The target was a phospho-2-dehydro-3-deoxyheptonate aldolase/chorismate mutase from an uncultured Duncaniella species, possibly a single domain of it: MLSLLVVRDEHYSTEGLHQLRGQIDECDNQLMDLLAKRMRVCREIGTYKKEHNMTIVQTSRYNEILDKRGAQAALCGMSPEFAAQIFEHIHEESVRQQLEILNQK

The starting binder was a nanobody (VHH): QVQLQESGGGLVQAGGSLRLSCAASGSTSGIRATGWYRQAPGKEREQVAGILRSGLSDYADSVKGRFTISRDNDTVYLQMNSLKPEDTAVYYCAAVVVNYDGRRLASEYWGQGTQVTVSS

Predicted complex (target, then binder):
């Protein structure tokens, strides 16, 4: 049956690529859900830090996070440098949101 | 490899001001954050201010409104106003540096410290 679809055309190539793009779309949906959940927890932590007069920018903790995720990246076959870029952006946005909470009345 | 050099410490009367500098040299492109810490005799070292690569910054409660952290290129500053005797300490800067070496992705590099003494 598939041999009847062997036309040197876009249909066969498009179908295979469509399936792979669908897999990426599903991964991206899950990434967004996890980031949203993480950001909600981050805001709860920000409220906790405000209530307990704790600092938001904690550079030693940041070093620990980057090093831990770098080690994890190496184990997963992901570039540690790429992991550093991802977690820098995540950390920067998390701190930005926590500082917004801190500065609310 | 990053090296940090503090300067600007000294003796000052209560109510006075000092500006500390932390000059970074070496492979400074990997710096992701810089903090100012202090350690008074007999006390544990504490972070008093921190600044991220974006410029986002924060302060310990004990120094809010009096201290300001800022960055210009590879130098991070701590402007200390309305100084009190309890601010007397050795002040250190420390940078979080990303530079994967096959073992560690990130490390903290520390300056040697600069003494700040606030007299009554």
């Amino acid at each position: 049956m598939l041999s009847l679809l062997v036309v040197r055309d876009e249909h066969y190539s498009t179908e295979g690529l469509h399936q792979l793009r669908g897999q990426i779309d599903e991964c991206d949906n899950q990434l967004m859900d996890l980031l949203a959940k993480r950001m909600r927890v981050c805001r709860e932590i920000g409220t906790y830090k405000k209530e307990h007069n704790m600092t938001i920018v904690q550079t030693s903790r940041y070093n620990e996070i980057l090093d831990k995720r770098g080690a994890q990246a190496a184990l997963c076959g992901m570039s540690p440098e790429f992991a550093a870029q991802i977690f820098e952006h995540i950390h920067e946005e998390s701190v930005r949101q926590q500082l917004e909470i801190l500065n609310q009345k | 490899q990053v090296q940090l050099q503090e300067s600007g410490g000294g003796l000052v009367q209560a109510g006075g001001s000092l500006r500390l500098s932390c000059a970074a040299s070496g492979s400074t492109s990997g710096i992701r954050a810089t903090g100012w810490y202090r350690q008074a005799p007999g006390k544990e070292r504490e972070q008093v201010a921190g600044i991220l690569r974006s410029g986002l910054s924060d302060y310990a409660d004990s120094v809010k409104g009096r201290f300001t952290i800022s960055r210009d290129n590879d130098t991070v500053y701590l402007q200390m106003n309305s100084l009190k005797p309890e601010d007397t300490a050795v002040y250190y800067c420390a940078a979080v540096v990303v530079n994967y070496d096959g073992r560690r992705l990130a490390s903290e590099y520390w300056g040697q410290g600069t003494q700040v003494t606030v007299s009554s």

The site was mostly helical. The binder's CDR2 lay against target V57, Y62, V95 and L99, beside the acidic E88 and E92. CDR3 followed the target helix bearing N63 and D67 and reached toward P80, while framework residues hydrogen-bonded around target T59. Numbering is sequential along each chain and follows no antibody scheme.

All structures and effects here were computed from predicted interfaces, and none was measured. Each mutant was compared with the reference, the best design up to that point.

## Mutant 1

I51->R was predicted to leave binding about the same. Both isoleucine and arginine only grazed target V57, which probably explains why this CDR2 position tolerated such different chemistry.

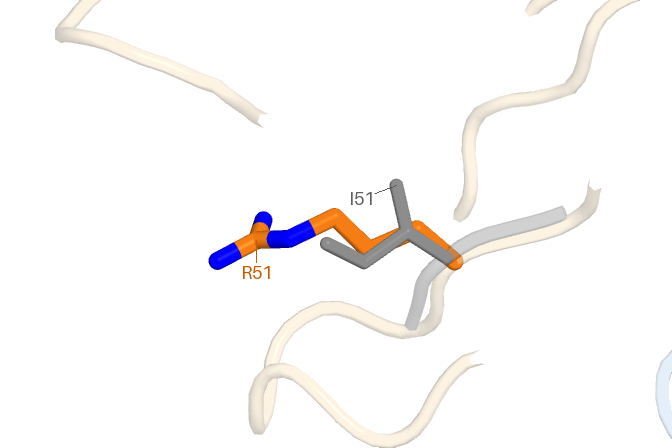
I51->R, with the old side chain gray and the new one orange; target residues, blue in other close-ups, are too distant to appear. Only one of the repeated predictions is pictured each time, with dashes for its possible hydrogen bonds; the text follows the consensus of the predictions, so the two can differ.

## Mutant 2

L56->T + R104->I was predicted to diminish binding sharply. Binder L56 had packed on target V95, R96 and L99, and binder R104 had formed a salt bridge with target D67. The mutant could not be placed reliably. Threonine offers less nonpolar surface and isoleucine has no charge, so either could have been responsible.

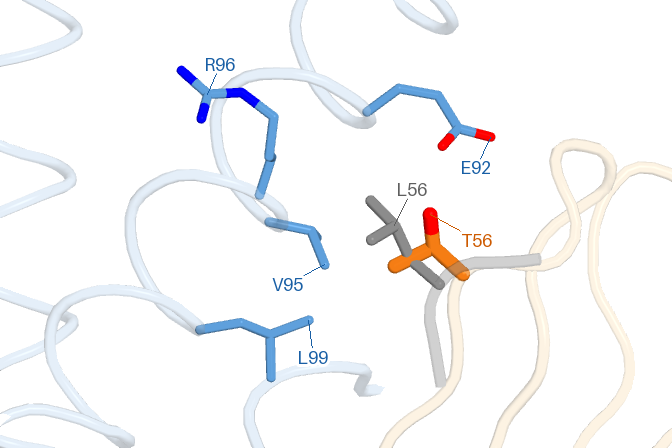
L56->T beside target E92, V95, R96 and L99.

## Mutant 3

With S54->T + V96->E, the nanobody was predicted to bind far worse. Binder S54 had hydrogen-bonded to target E92, and binder V96 had rested on target T59 and N63. No dependable pose emerged, but burying a charge in the valine's place may have been costly, as may adding a branch at position 54.

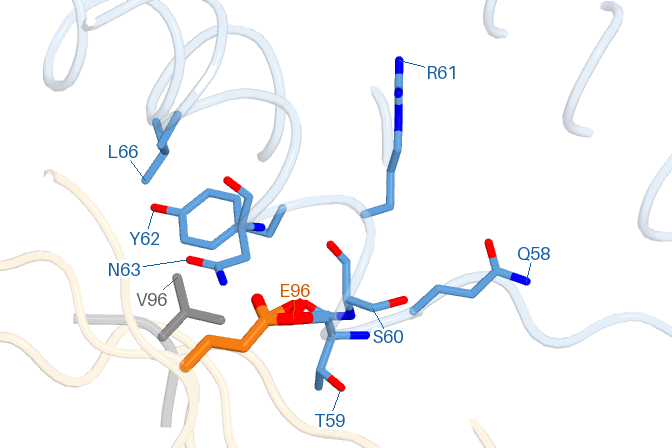
V96->E among target T59, S60, Y62, N63 and L66.

## Mutant 4

S107->Q made little difference to predicted binding. This CDR3 residue hydrogen-bonded to target N63 through its backbone, an interaction that glutamine supplied just as serine had.

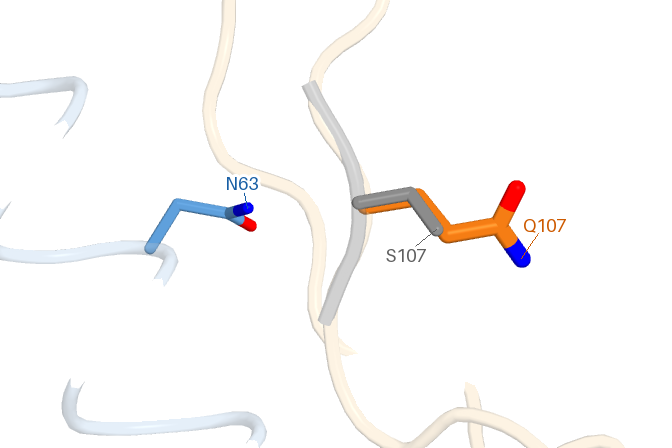
S107->Q next to target N63.

## Mutant 5

D58->E + L105->V was predicted to bind much worse. Binder D58 had bonded to the backbone of target I56 and packed on V57 and L99, while binder L105 had covered target G70, P80 and A84. The new pose was uncertain. Both substitutions look conservative, yet a longer acid can overshoot a hydrogen bond and a shorter hydrophobe can fall out of reach.

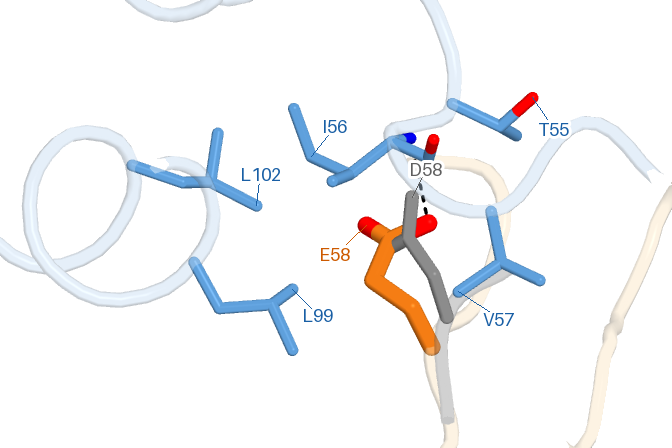
D58->E with target T55, I56, V57, L99 and L102.

## Mutant 6

Y100->F + L105->M was predicted to boost binding, and both substitutions entered the reference. Binder F100 packed on target P80 and E81, as tyrosine had. Binder M105 kept leucine's backbone hydrogen bond to target D67 and its packing on G70 and P80, but left A84. Elsewhere, binder R32 gained contact with target L66, and binder V98 lost target A84. These small shifts did not clearly explain the gain.

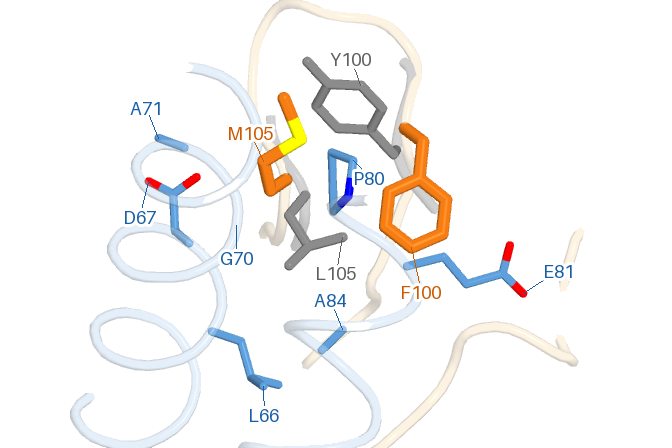
Y100->F + L105->M near target D67, G70, P80, E81 and A84.

## Mutant 7

For I51->W + D58->Q + M105->Q + E108->D, the prediction was greatly diminished binding. Among the contacts at stake were hydrogen bonds from binder D58 to target I56 and from binder E108 to target S60. With four substitutions and no trustworthy pose, the cause remained open.

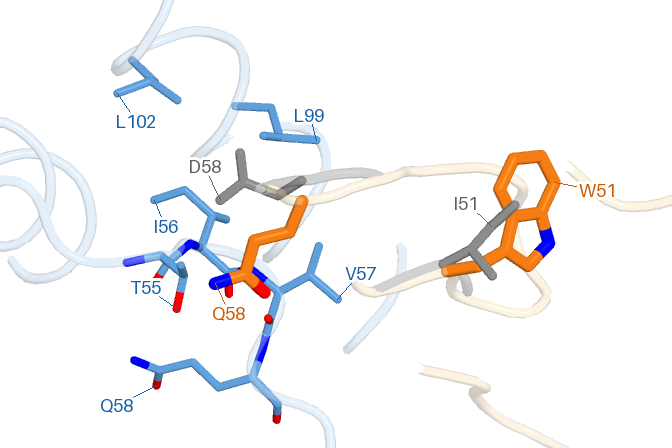
I51->W + D58->Q laid onto the reference pose, near target I56, V57, Q58 and L99.

## Mutant 8

G35->Q + R53->E was predicted to bind far worse. Binder G35 had hardly reached target T59, whereas glutamine hydrogen-bonded to both V57 and T59. However, binder Q47 lost its bonds to the backbone of those same residues, so the new bonds partly replaced old ones. At binder position 53, a salt bridge with target E88 gave way to two neighboring negative charges. That repulsion plausibly contributed, although it was not tested alone.

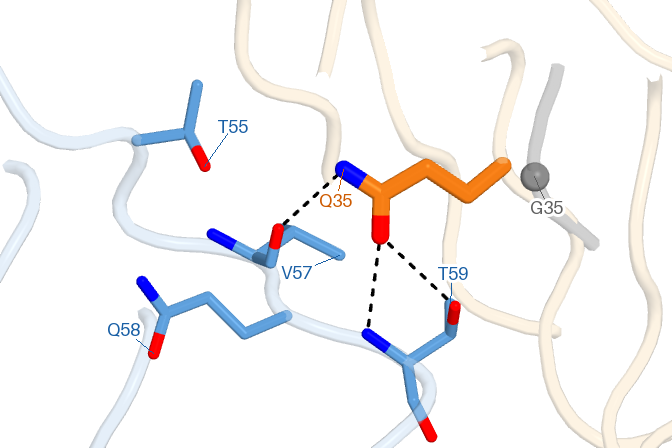
G35->Q facing target T55, V57, Q58 and T59.

## Mutant 9

Together, G35->H + I51->P + S54->Y + E108->Q were predicted to diminish binding severely. Binder G35 had sat near target T59, and binder S54 had bonded to target E92. The complex could not be modelled with confidence, but rings may have crowded these two small positions, and proline may have distorted the CDR2 backbone.

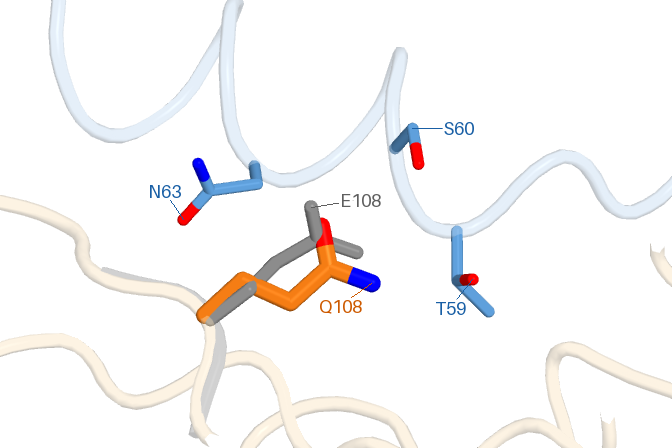
E108->Q overlaid on the reference pose, with target T59, S60 and N63.

## Mutant 10

The L52->F + A106->D mutant was predicted to bind much worse. Binder L52 had nestled among target V57, Y62, H91, E92 and V95, and binder A106 had lain against target L66 and D67. No convincing pose was found. The ring may have fitted poorly, and the aspartate may have been repelled by target D67.

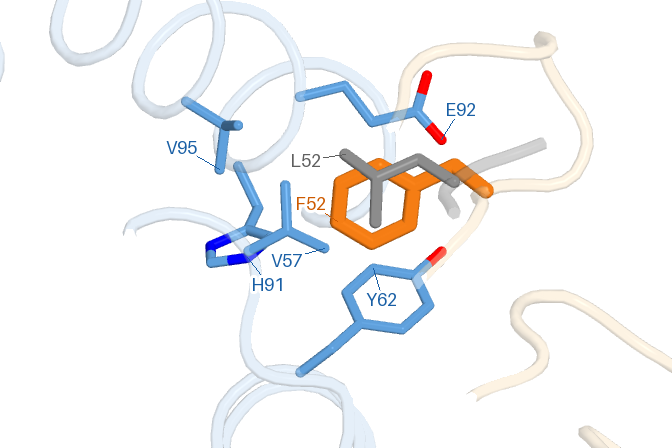
L52->F amid target V57, Y62, H91, E92 and V95.

## Mutant 11

M105->Y was predicted to boost binding and was carried forward. Tyrosine preserved the backbone hydrogen bond to target D67 and the packing on G70 and P80, while adding packing on D67, A71 and A74. Glycine and alanine leave a helix face flat and accessible, so a broad ring probably covered it better than a slender methionine. Because this substitution came alone, the gain could be assigned to it.

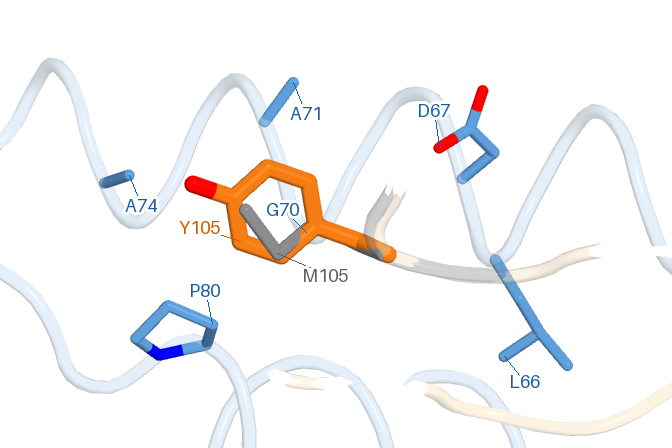
M105->Y against target D67, G70, A71, A74 and P80.

## Mutant 12

With S107->N, predicted binding was essentially unchanged, and the reference stayed. The backbone hydrogen bond to target N63 persisted, again suggesting that this side chain mattered little.

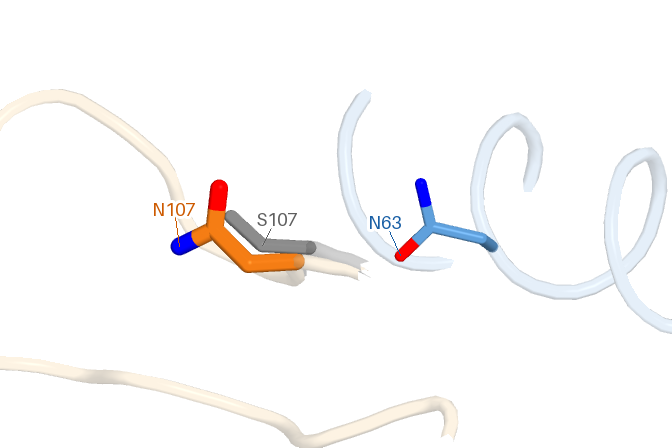
S107->N beside target N63.

## Mutant 13

G50->K + L56->I + S57->G + E108->D was predicted to diminish binding greatly. Binder G50 and S57 had only brushed the target, whereas binder L56 and E108 had packed against it. The mutant's placement was unreliable. Lysine may have lacked room, or the shorter aspartate may have missed the bond to target S60.

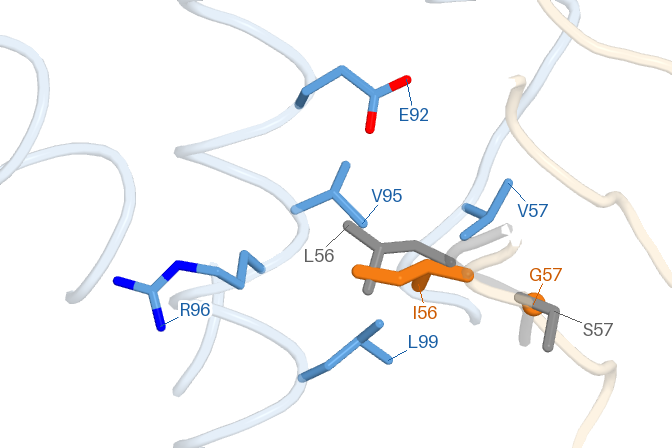
L56->I + S57->G superimposed on the reference pose, near target V57, V95, R96 and L99.

## Mutant 14

L52->F + F100->Y was predicted to bind far worse. Binder F52 touched the same five target residues as leucine, but binder R32 lost its packing on target E88, and binder R53 lost a backbone bond to target E92. Binder Y100 lacked the contact with target A84 that phenylalanine had by then acquired. Since the starting design had accommodated Y100, the bulkier F52 was the likelier cause, though neither was isolated.

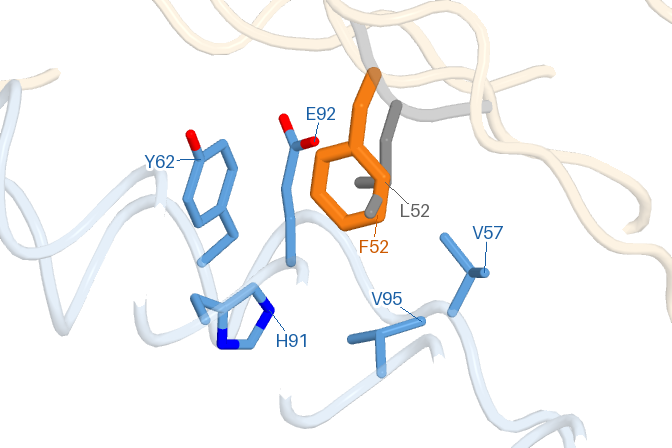
L52->F surrounded by target V57, Y62, H91, E92 and V95.

## Mutant 15

I51->V + Y59->R + A106->S + S107->N was predicted to bind better, and all four substitutions joined the reference. Binder S106 retained alanine's packing on target L66 and D67 and added a hydrogen bond to N63. Binder positions 51 and 59 remained peripheral, and N107 kept its backbone bond. Meanwhile, binder F100 lost its packing on the target, and binder V98 regained target A84. The serine hydroxyl offered a plausible explanation, but the credit belonged to the set.

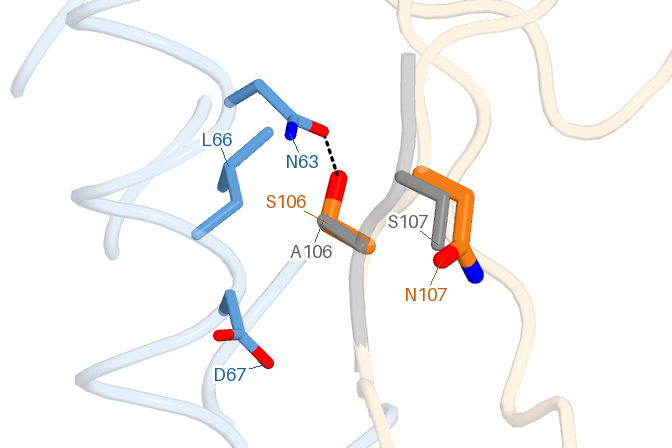
A106->S + S107->N alongside target N63, L66 and D67.

## Mutant 16

S54->T on its own was predicted to diminish binding. Serine had hydrogen-bonded to target E92 through both backbone and side chain, whereas threonine merely packed against it. The extra methyl group probably disturbed the geometry that let both donors meet the carboxylate.

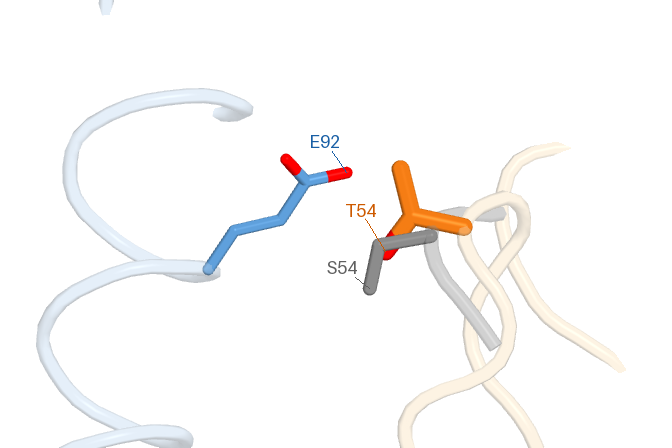
S54->T next to target E92.

## Mutant 17

With R53->F + R104->K, the nanobody was predicted to bind worse. Phenylalanine gave up the salt bridge to target E88, and neighboring binder S54 lost its backbone bond to target E92. Binder R104 had bridged both target E64 and D67 in this reference, but lysine reached only D67. Each substitution thus removed a charge pair, and either could have mattered.

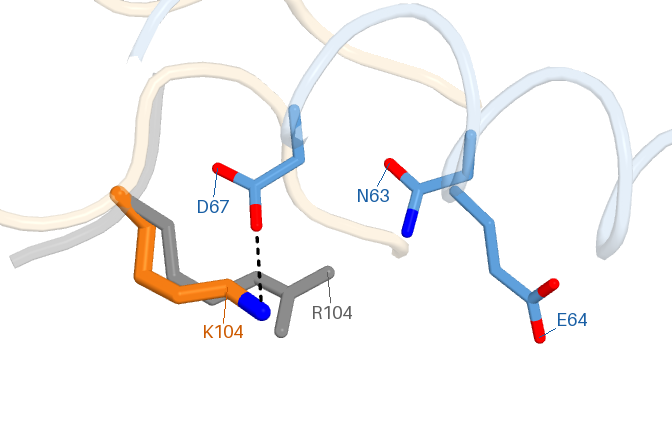
R104->K near target N63, E64 and D67.

## Mutant 18

D58->Y + V98->Y + R104->Y + Y105->T was predicted to diminish binding drastically. No reliable pose was obtained. The substitutions removed the acid that bonded to target I56, the charge that paired with E64 and D67, and the ring that covered G70, A71 and A74, so several losses may have added up.

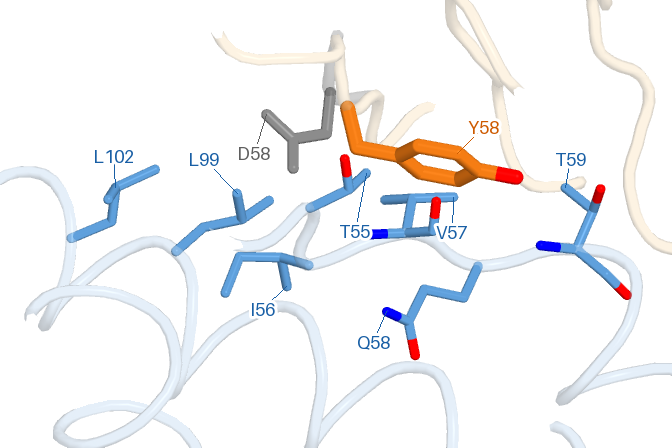
D58->Y placed on the reference pose, with target T55, I56, V57 and L99.

## Mutant 19

G50->Q was predicted to bind much worse. Glycine had scarcely touched target V57 and T59, and glutamine packed on both. Yet binder Y37 lost its hydrogen bond to target S60, and binder L56 lost contact with target V95. The added side chain may have acted as a wedge where glycine had allowed a close approach.

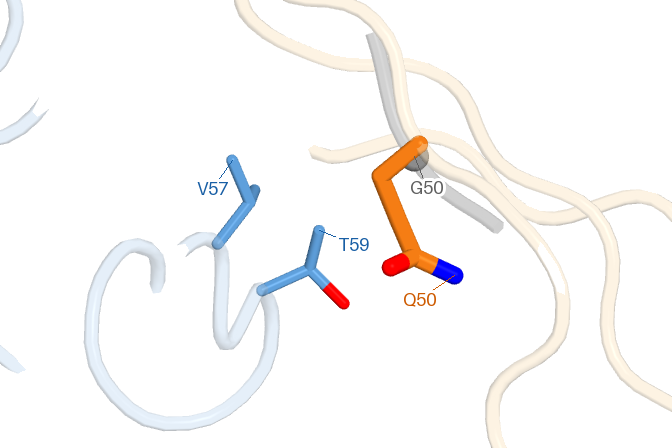
G50->Q facing target V57 and T59.

## The resulting design

Mutant 15 was the best overall and was predicted to bind far better than the start. It carried I51->V + Y59->R + Y100->F + L105->Y + A106->S + S107->N, and its interface was modelled with confidence.

Its sequence was: QVQLQESGGGLVQAGGSLRLSCAASGSTSGIRATGWYRQAPGKEREQVAGVLRSGLSDRADSVKGRFTISRDNDTVYLQMNSLKPEDTAVYYCAAVVVNFDGRRYSNEYWGQGTQVTVSS

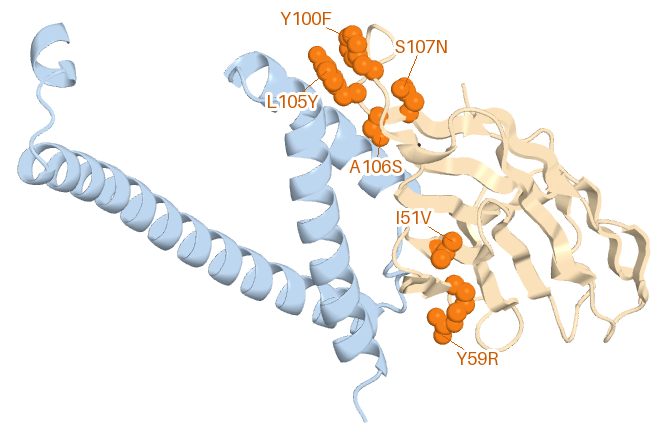
The final complex, with the target pale blue, the binder pale orange and side chains that differ from the start as orange spheres.

## What this target wants

In CDR2, the predictions favored leucines at 52 and 56 against the target's nonpolar patch around V95, a positive residue at 53 for target E88, serine at 54 for target E92, and aspartate at 58 for the backbone of target I56. Of these, only the serine was tested alone. Binder R32, Y37 and Q47 also contributed contacts but were never varied.

In CDR3, the clearest preference was for tyrosine at 105, spread over the target's flat helix face. The favored design also had valine at 96, arginine at 104 for target E64 and D67, serine at 106 for target N63, and glutamate at 108 for target S60. Binder positions 51 and 107 tolerated some variety.

The predictions argued against bulk at binder position 50 and branching at 54. Less directly, they disfavored a ring at 52, larger residues at 35, and acids facing the target's acids. Extra contacts were no guarantee of better predicted binding when they displaced existing hydrogen bonds.